A helical glutamate is the most distinctive residue at this site on the target, a DUF177 domain-containing protein from Helicobacter: the starting nanobody reaches it from both CDR1 and CDR3. All structures and outcomes here are computed, and no affinity has been measured.

Target: MRIEFRKITEKPKQIHLIYDNKQSEIMLENEYIELQGEIMRQDSKLVIFRGSIKGNLELICSLSGNEFDAKIDESLVLYFSDGIWESQSQSKAINSLDVIEFFDGFIDFDFVLTSELESIRLDYNIKE

Starting nanobody: QVQLQESGGGLVQAGGSLRLSCAASGRTSSIVIMGWFRQAPGKEREFVAAIRWIRNITNYADSVKGRFTISRDNAKNTVYLQMNSLKPEDTAVYYCAAIDPSVGRGKWVYWGQGTQVTVSS

Predicted starting complex, target first:
């Protein structure tokens, strides 16, 4: 799913994306991630998403080798920049490492969700 | 193909500091996580630290929390490991690694050749 920066306005719009085996080869048949929330423009370059990420991931315990399901249900706030985000022009609550930059005029939600998925897998594998 | 090149290893006294660097080159656009592992002689490779490429989310092994800091410089495609308060137990070969889900989901699929860190008493 790709969303054009210039079509995002200051009026909040609803986002509901489901990412599962039909959407990606890296997903197992019983896995899914649901992204639901609002997206809106904060300034000429900055867009914010506020919502939640929910789903089910099948993980493998690194100690036992056993498969198990992990339920995901968390709040999510994402910041997107159309091009380079410079800290001098941002609000004091946002630092440059928290802003996801895109350079082709689109937000690539497949890449964002894939990154979230692998981060979740890493957190679980390291702790287990 | 992606290539990972470590640098910054060496000999340091206990209590000292060292900064490792890992430069990524090639087709890096699908990398989502980079991190560090280490392997002491006669031991299995163990996780040290990881950083998510597009957000400021970090993970650390318990043995290094509070002493090591992972960071990144996106402009240089480089990840750093700042190691402070070094102990003889930190002596190991340190490997840079990367997760690329397009090559293998949930797997560290790219590895550097390693850099030696030796902490003397």

Numbering is sequential along each chain and follows no antibody scheme. The glutamate is target Glu118, and the starting nanobody is the first lead.

## Round 1: position 57

Arginine goes in place of binder Ile57, a CDR2 residue with no steady target contact. Predicted binding by the variant surpasses that of the current lead, and the replacement is kept. Arg57 forms a salt bridge with target Asp123, which probably outweighs the lost contact between binder Arg55 and target Ile100.

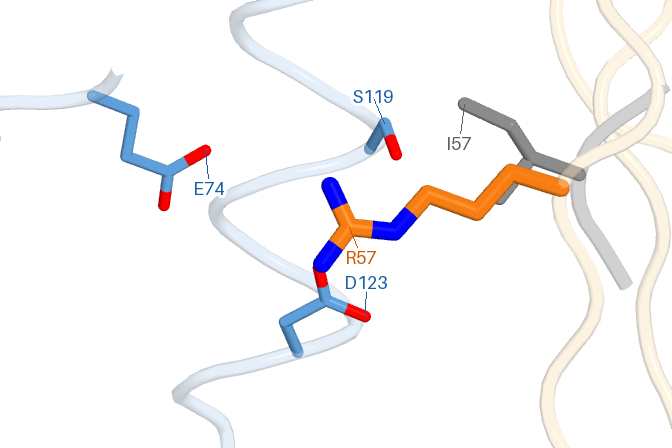
Arginine in place of Ile57 near Glu74, Ser119 and Asp123, with the old side chain gray, the new one orange and target residues blue. Each close-up shows one of several predicted models, with close polar atoms joined by dashes; the text counts only contacts that most of the models share.

## Round 2: positions 55 and 105

The binder receives glutamine in place of Arg55 (CDR2) and tyrosine in place of Arg105 (CDR3). Arg55 contacts target Leu78 and pairs with Glu116. Arg105 pairs with target Glu31, hydrogen-bonds to the Ile26 backbone and lies against Ile26, Leu28 and the like-charged Arg121. Compared with the current lead, these replacements produce far looser predicted binding and are dropped. No reliable pose emerges; losing either salt bridge could be responsible.

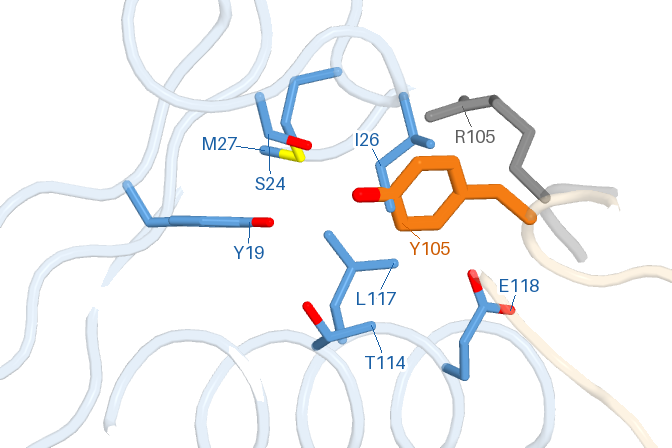
Tyrosine in place of Arg105, overlaid on the earlier pose near target Ile26, Met27 and Glu118.

## Round 3: positions 29 and 30

CDR1 takes leucine in place of Ser29 and phenylalanine in place of Ser30; both serines only graze target Phe111. With these replacements, predicted binding stays about level, and the lead stands. Leu29 still just brushes Phe111 and Phe30 finds no steady partner, so the added bulk apparently goes unused.

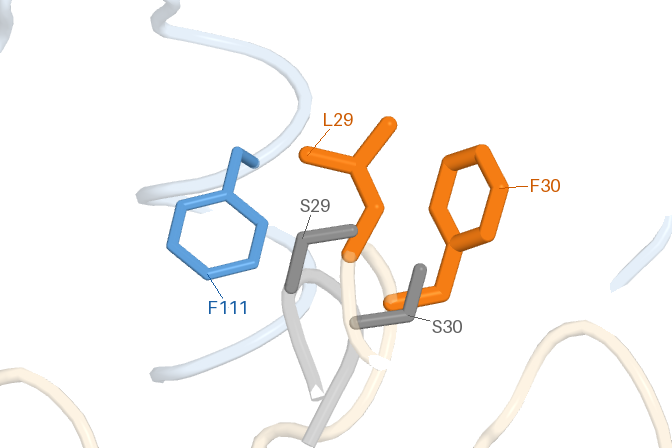
Leucine and phenylalanine in place of Ser29 and Ser30, with target Phe111.

## Round 4: positions 32 and 106

Lysine goes in place of Val32 (CDR1), which rests against target Phe111, Ser115 and Glu118, and serine in place of Gly106 (CDR3), whose backbone hydrogen-bonds to Glu118. Predicted binding trails that of the current lead by far, and neither is kept. The pose is uncertain. A long, charged lysine may fit valine's partly nonpolar pocket poorly, though this round cannot separate the replacements.

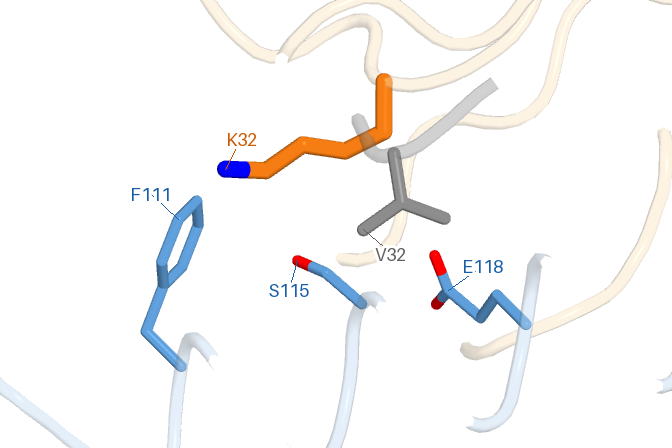
Lysine in place of Val32, with target Phe111, Ser115 and Glu118.

## Round 5: position 103

CDR3 receives isoleucine in place of Val103, which has no lasting target contact. The replacement produces roughly equivalent predicted binding and is not adopted. Ile103 also makes no steady contact, which likely explains the indifference.

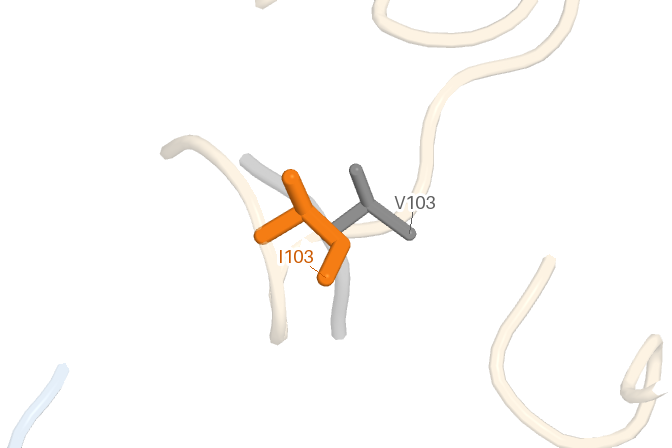
Isoleucine in place of Val103, with no target residue close enough to draw.

## Round 6: position 106

Serine in place of Gly106, the backbone partner of target Glu118, is now tested alone. Predicted binding stays about where it was, so glycine remains. Ser106 keeps the backbone bond and adds a hydrogen bond to Glu118 without evident benefit. This tolerance points to Lys32 as the main liability in round 4.

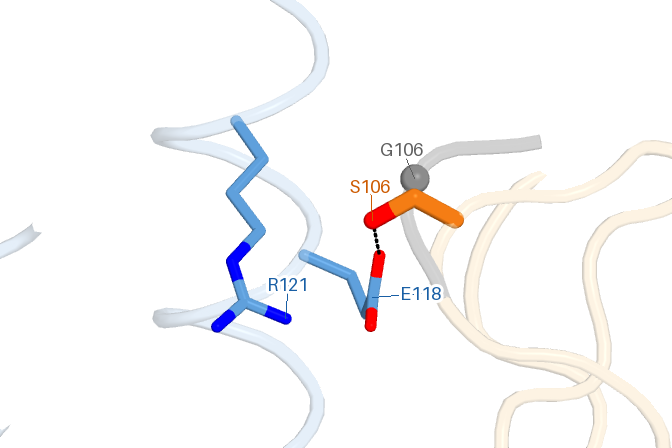
Serine in place of Gly106, with target Glu118 and Arg121.

## Round 7: positions 30 and 105

Valine goes in place of both Ser30, at the fringe of target Phe111, and Arg105, which engages target Ile26, Leu28 and Glu31. Predicted binding trails that of the current lead, and the pair is discarded. The model finds no dependable pose. Since position 30 accepted phenylalanine earlier, losing the arginine's reach and charge is the likelier cause.

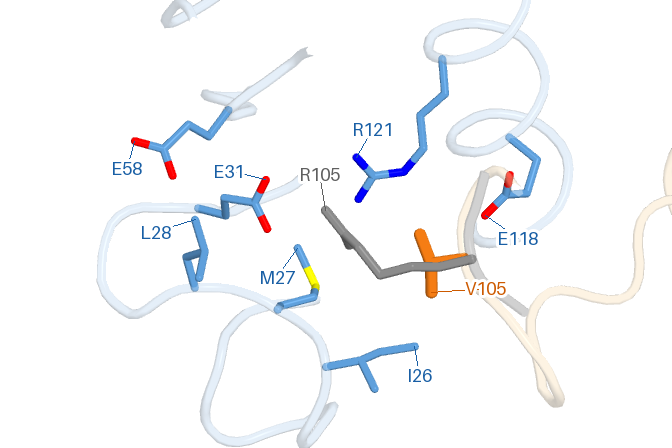
Valine in place of Arg105, with target Ile26, Leu28, Glu31 and Arg121.

## Round 8: positions 52 and 106

The binder takes histidine in place of Arg52 (CDR2), which touches and hydrogen-bonds to target Ser119, and methionine in place of Gly106, beside target Glu118. Together they produce much looser predicted binding, and the lead is unchanged. The pose is unresolved. Methionine may crowd the helix where serine fits, but histidine could also contribute.

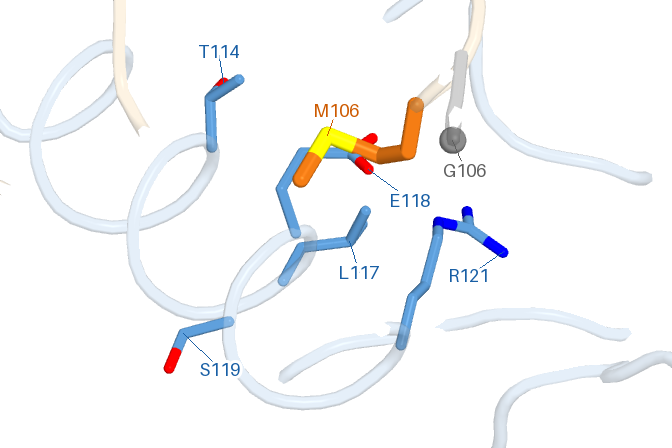
Methionine in place of Gly106, overlaid on the earlier pose near target Leu117, Glu118 and Arg121.

## Round 9: positions 54 and 105

Serine goes in place of Ile54 (CDR2), which nestles among target Ile100, Phe111, Val112 and Ser115, and isoleucine in place of Arg105, the partner of target Glu31. Predicted binding falls steeply, and both are dropped. No convincing pose remains, plausibly because serine cannot fill the hydrophobic patch and isoleucine cannot form a salt bridge.

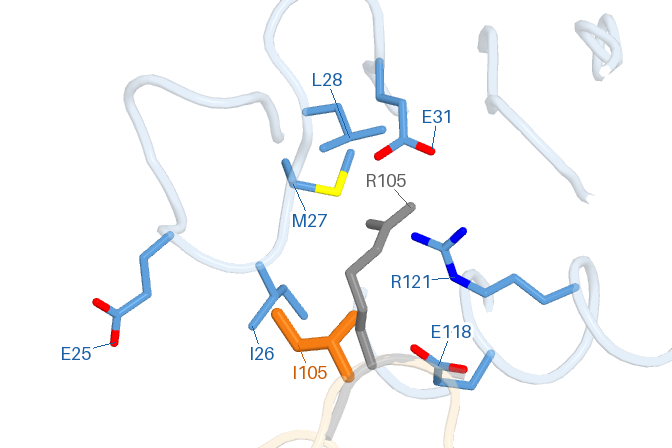
Isoleucine in place of Arg105, overlaid on the earlier pose near target Ile26, Leu28 and Glu31.

## Round 10: positions 52 and 108

The replacements are valine in place of Arg52, which bonds to target Ser119, and phenylalanine in place of Trp108 (CDR3), which only skims target Leu122. Predicted binding surpasses that of the current lead, and both are carried forward.

Phe108 settles against Leu122, while Val52 lightly touches Ser115 and Ser119. Binder Ile33 now contacts Ser119, Arg57 hydrogen-bonds to it, and Arg55 regains target Ile100. Smaller side chains may let the binder sit closer, though neither can be credited alone.

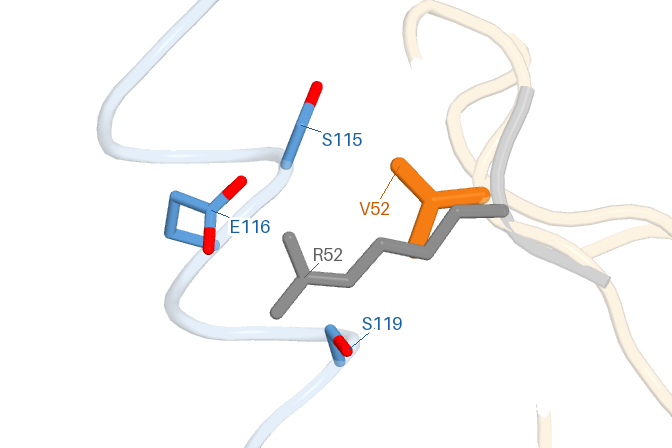
Valine in place of Arg52, with target Ser115, Glu116 and Ser119.

## Round 11: positions 56 and 104

Serine goes in place of both Asn56 (CDR2), which touches target Asp98 and bonds to it through the backbone, and Gly104 (CDR3), which has no steady contact. The pair produces about equivalent predicted binding and is not adopted. Ser56 preserves the backbone bond, which probably needs no particular side chain, and Ser104 finds no partner. Binder Phe47 gains target Leu122, while Arg55 loses Asp98.

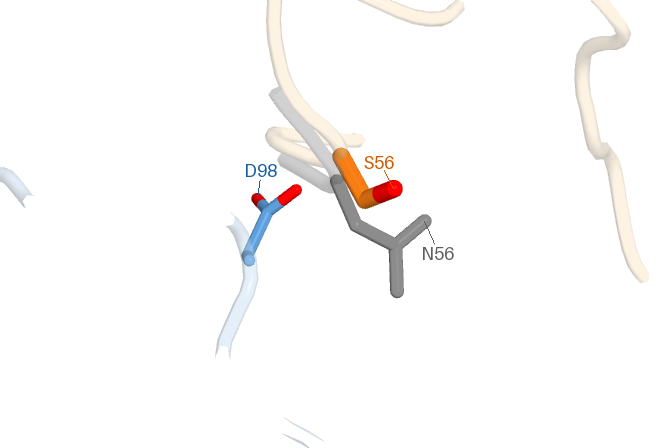
Serine in place of Asn56, with target Asp98.

## Round 12: positions 55 and 106

The binder receives glutamine in place of Arg55, which pairs with target Glu116 and lies against Leu78, Asp98 and Ile100, and lysine in place of Gly106, next to target Glu118. Predicted binding drops sharply, and the lead stands. No trustworthy pose results. The lost charge at 55, added bulk at 106, or both may be responsible.

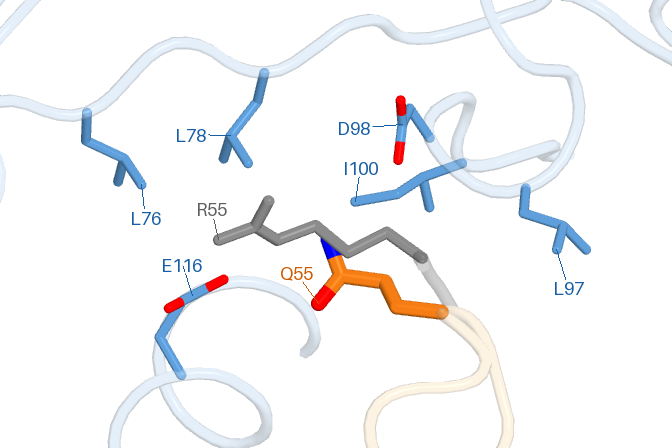
Glutamine in place of Arg55, with target Leu78, Asp98, Ile100 and Glu116.

## Round 13: positions 33 and 54

Glutamine goes in place of Ile33 (CDR1), which contacts target Glu118, Ser119 and Leu122, and valine in place of Ile54, in the patch around target Phe111. Predicted binding lags far behind that of the current lead, so both isoleucines stay. The pose is indeterminate; polarity beside Leu122 or a shorter side chain at 54 could weaken the packing.

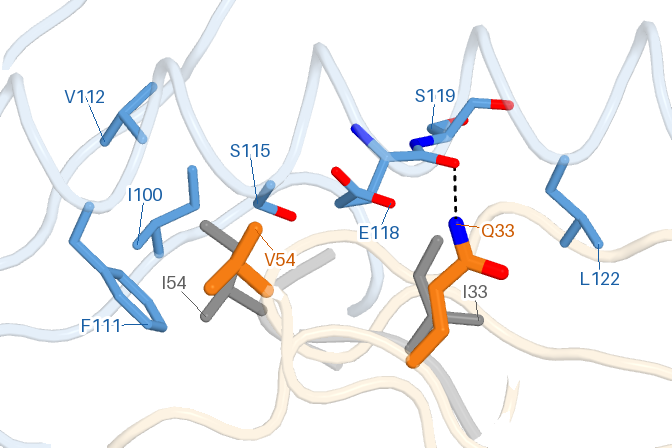
Valine in place of Ile54 and glutamine in place of Ile33, with target Ile100, Phe111, Glu118 and Leu122.

## Round 14: positions 50 and 57

CDR2 takes valine in place of Ala50, which grazes target Leu122, and glutamine in place of Arg57, which now bridges to target Glu74, Glu116 and Asp123 and bonds to Ser119. The pair produces looser predicted binding and is dropped.

Gln57 keeps the Ser119 bond but loses the salt bridges, the likely cause given round 1. Val50 makes no steady contact. Binder Asn59 loses its bond to target Asp123, although Ile99 gains Leu122.

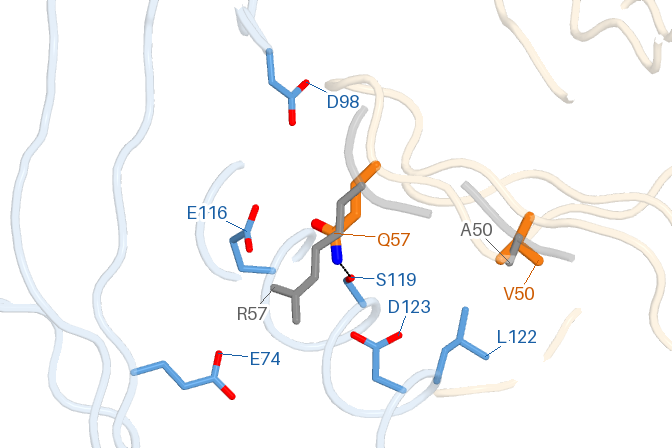
Glutamine in place of Arg57 and valine in place of Ala50, with target Glu74, Glu116, Leu122 and Asp123.

## Round 15: positions 56 and 101

Serine goes in place of Asn56, beside target Asp98, and alanine in place of Pro101 (CDR3), which rests on target Thr114 and Glu118. Predicted binding rises, and both are kept.

Ser56 retains the backbone bond to Asp98, though Arg55 loses that contact, and Ala101 meets target Phe111. Binder Asn59 gains hydrogen bonds to Ser119, and the Arg105 backbone bonds to Glu118. Ser56 brought no gain in round 11, so removing proline may have let CDR3 settle, but alanine is never tested alone.

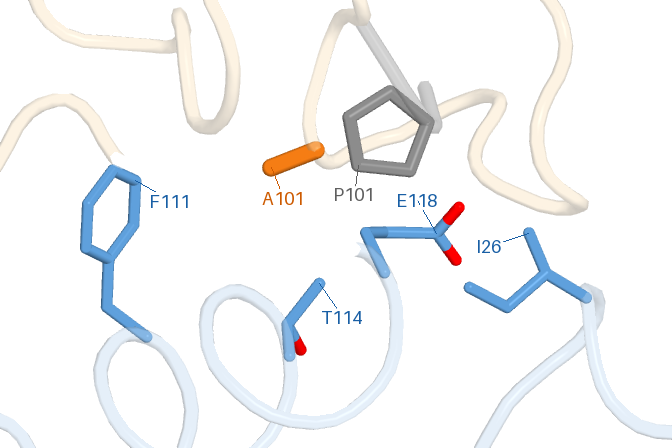
Alanine in place of Pro101, with target Ile26, Phe111, Thr114 and Glu118.

## The final design

The best design carries Val52, Ser56, Arg57, Ala101 and Phe108. It has a confidently modelled interface and is predicted to bind far better than the starting nanobody.

Final nanobody: QVQLQESGGGLVQAGGSLRLSCAASGRTSSIVIMGWFRQAPGKEREFVAAIVWIRSRTNYADSVKGRFTISRDNAKNTVYLQMNSLKPEDTAVYYCAAIDASVGRGKFVYWGQGTQVTVSS

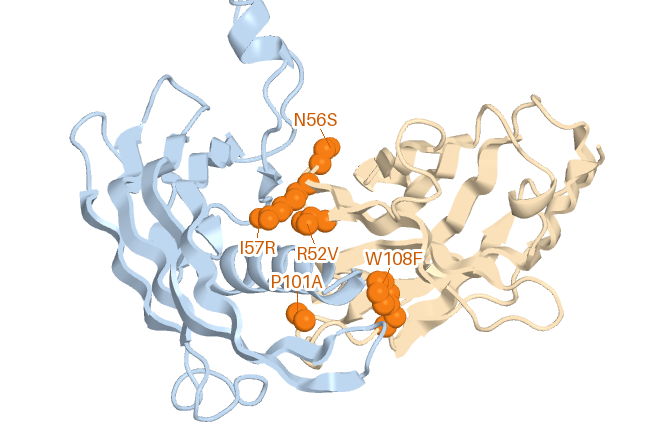
The final complex, with the target pale blue, the binder pale orange and side chains that differ from the start as orange spheres.

## What the target wants

The predictions favor positive charge facing the target's acidic residues. The clearest case is binder Arg57, against Glu74, Glu116 and Asp123. Arg55 against Glu116 and Arg105 against Glu31 also appear important, although they are only replaced alongside other residues.

They also favor nonpolar packing along the target helix: binder Val32, Ile54 and Ala101 around Phe111, and Ile33 and Phe108 on Leu122. A small residue at binder position 106 suits the backbone bond to Glu118, while Asn59 supplies hydrogen bonds to Ser119 and Asp123.

The changes to avoid, on mostly paired evidence, are neutralizing those arginines, putting charged or polar groups at 32, 33 or 54, shortening Ile54, and placing long side chains at 106. The replacements tried at 29, 30, 103 and 104 offer no predicted gain.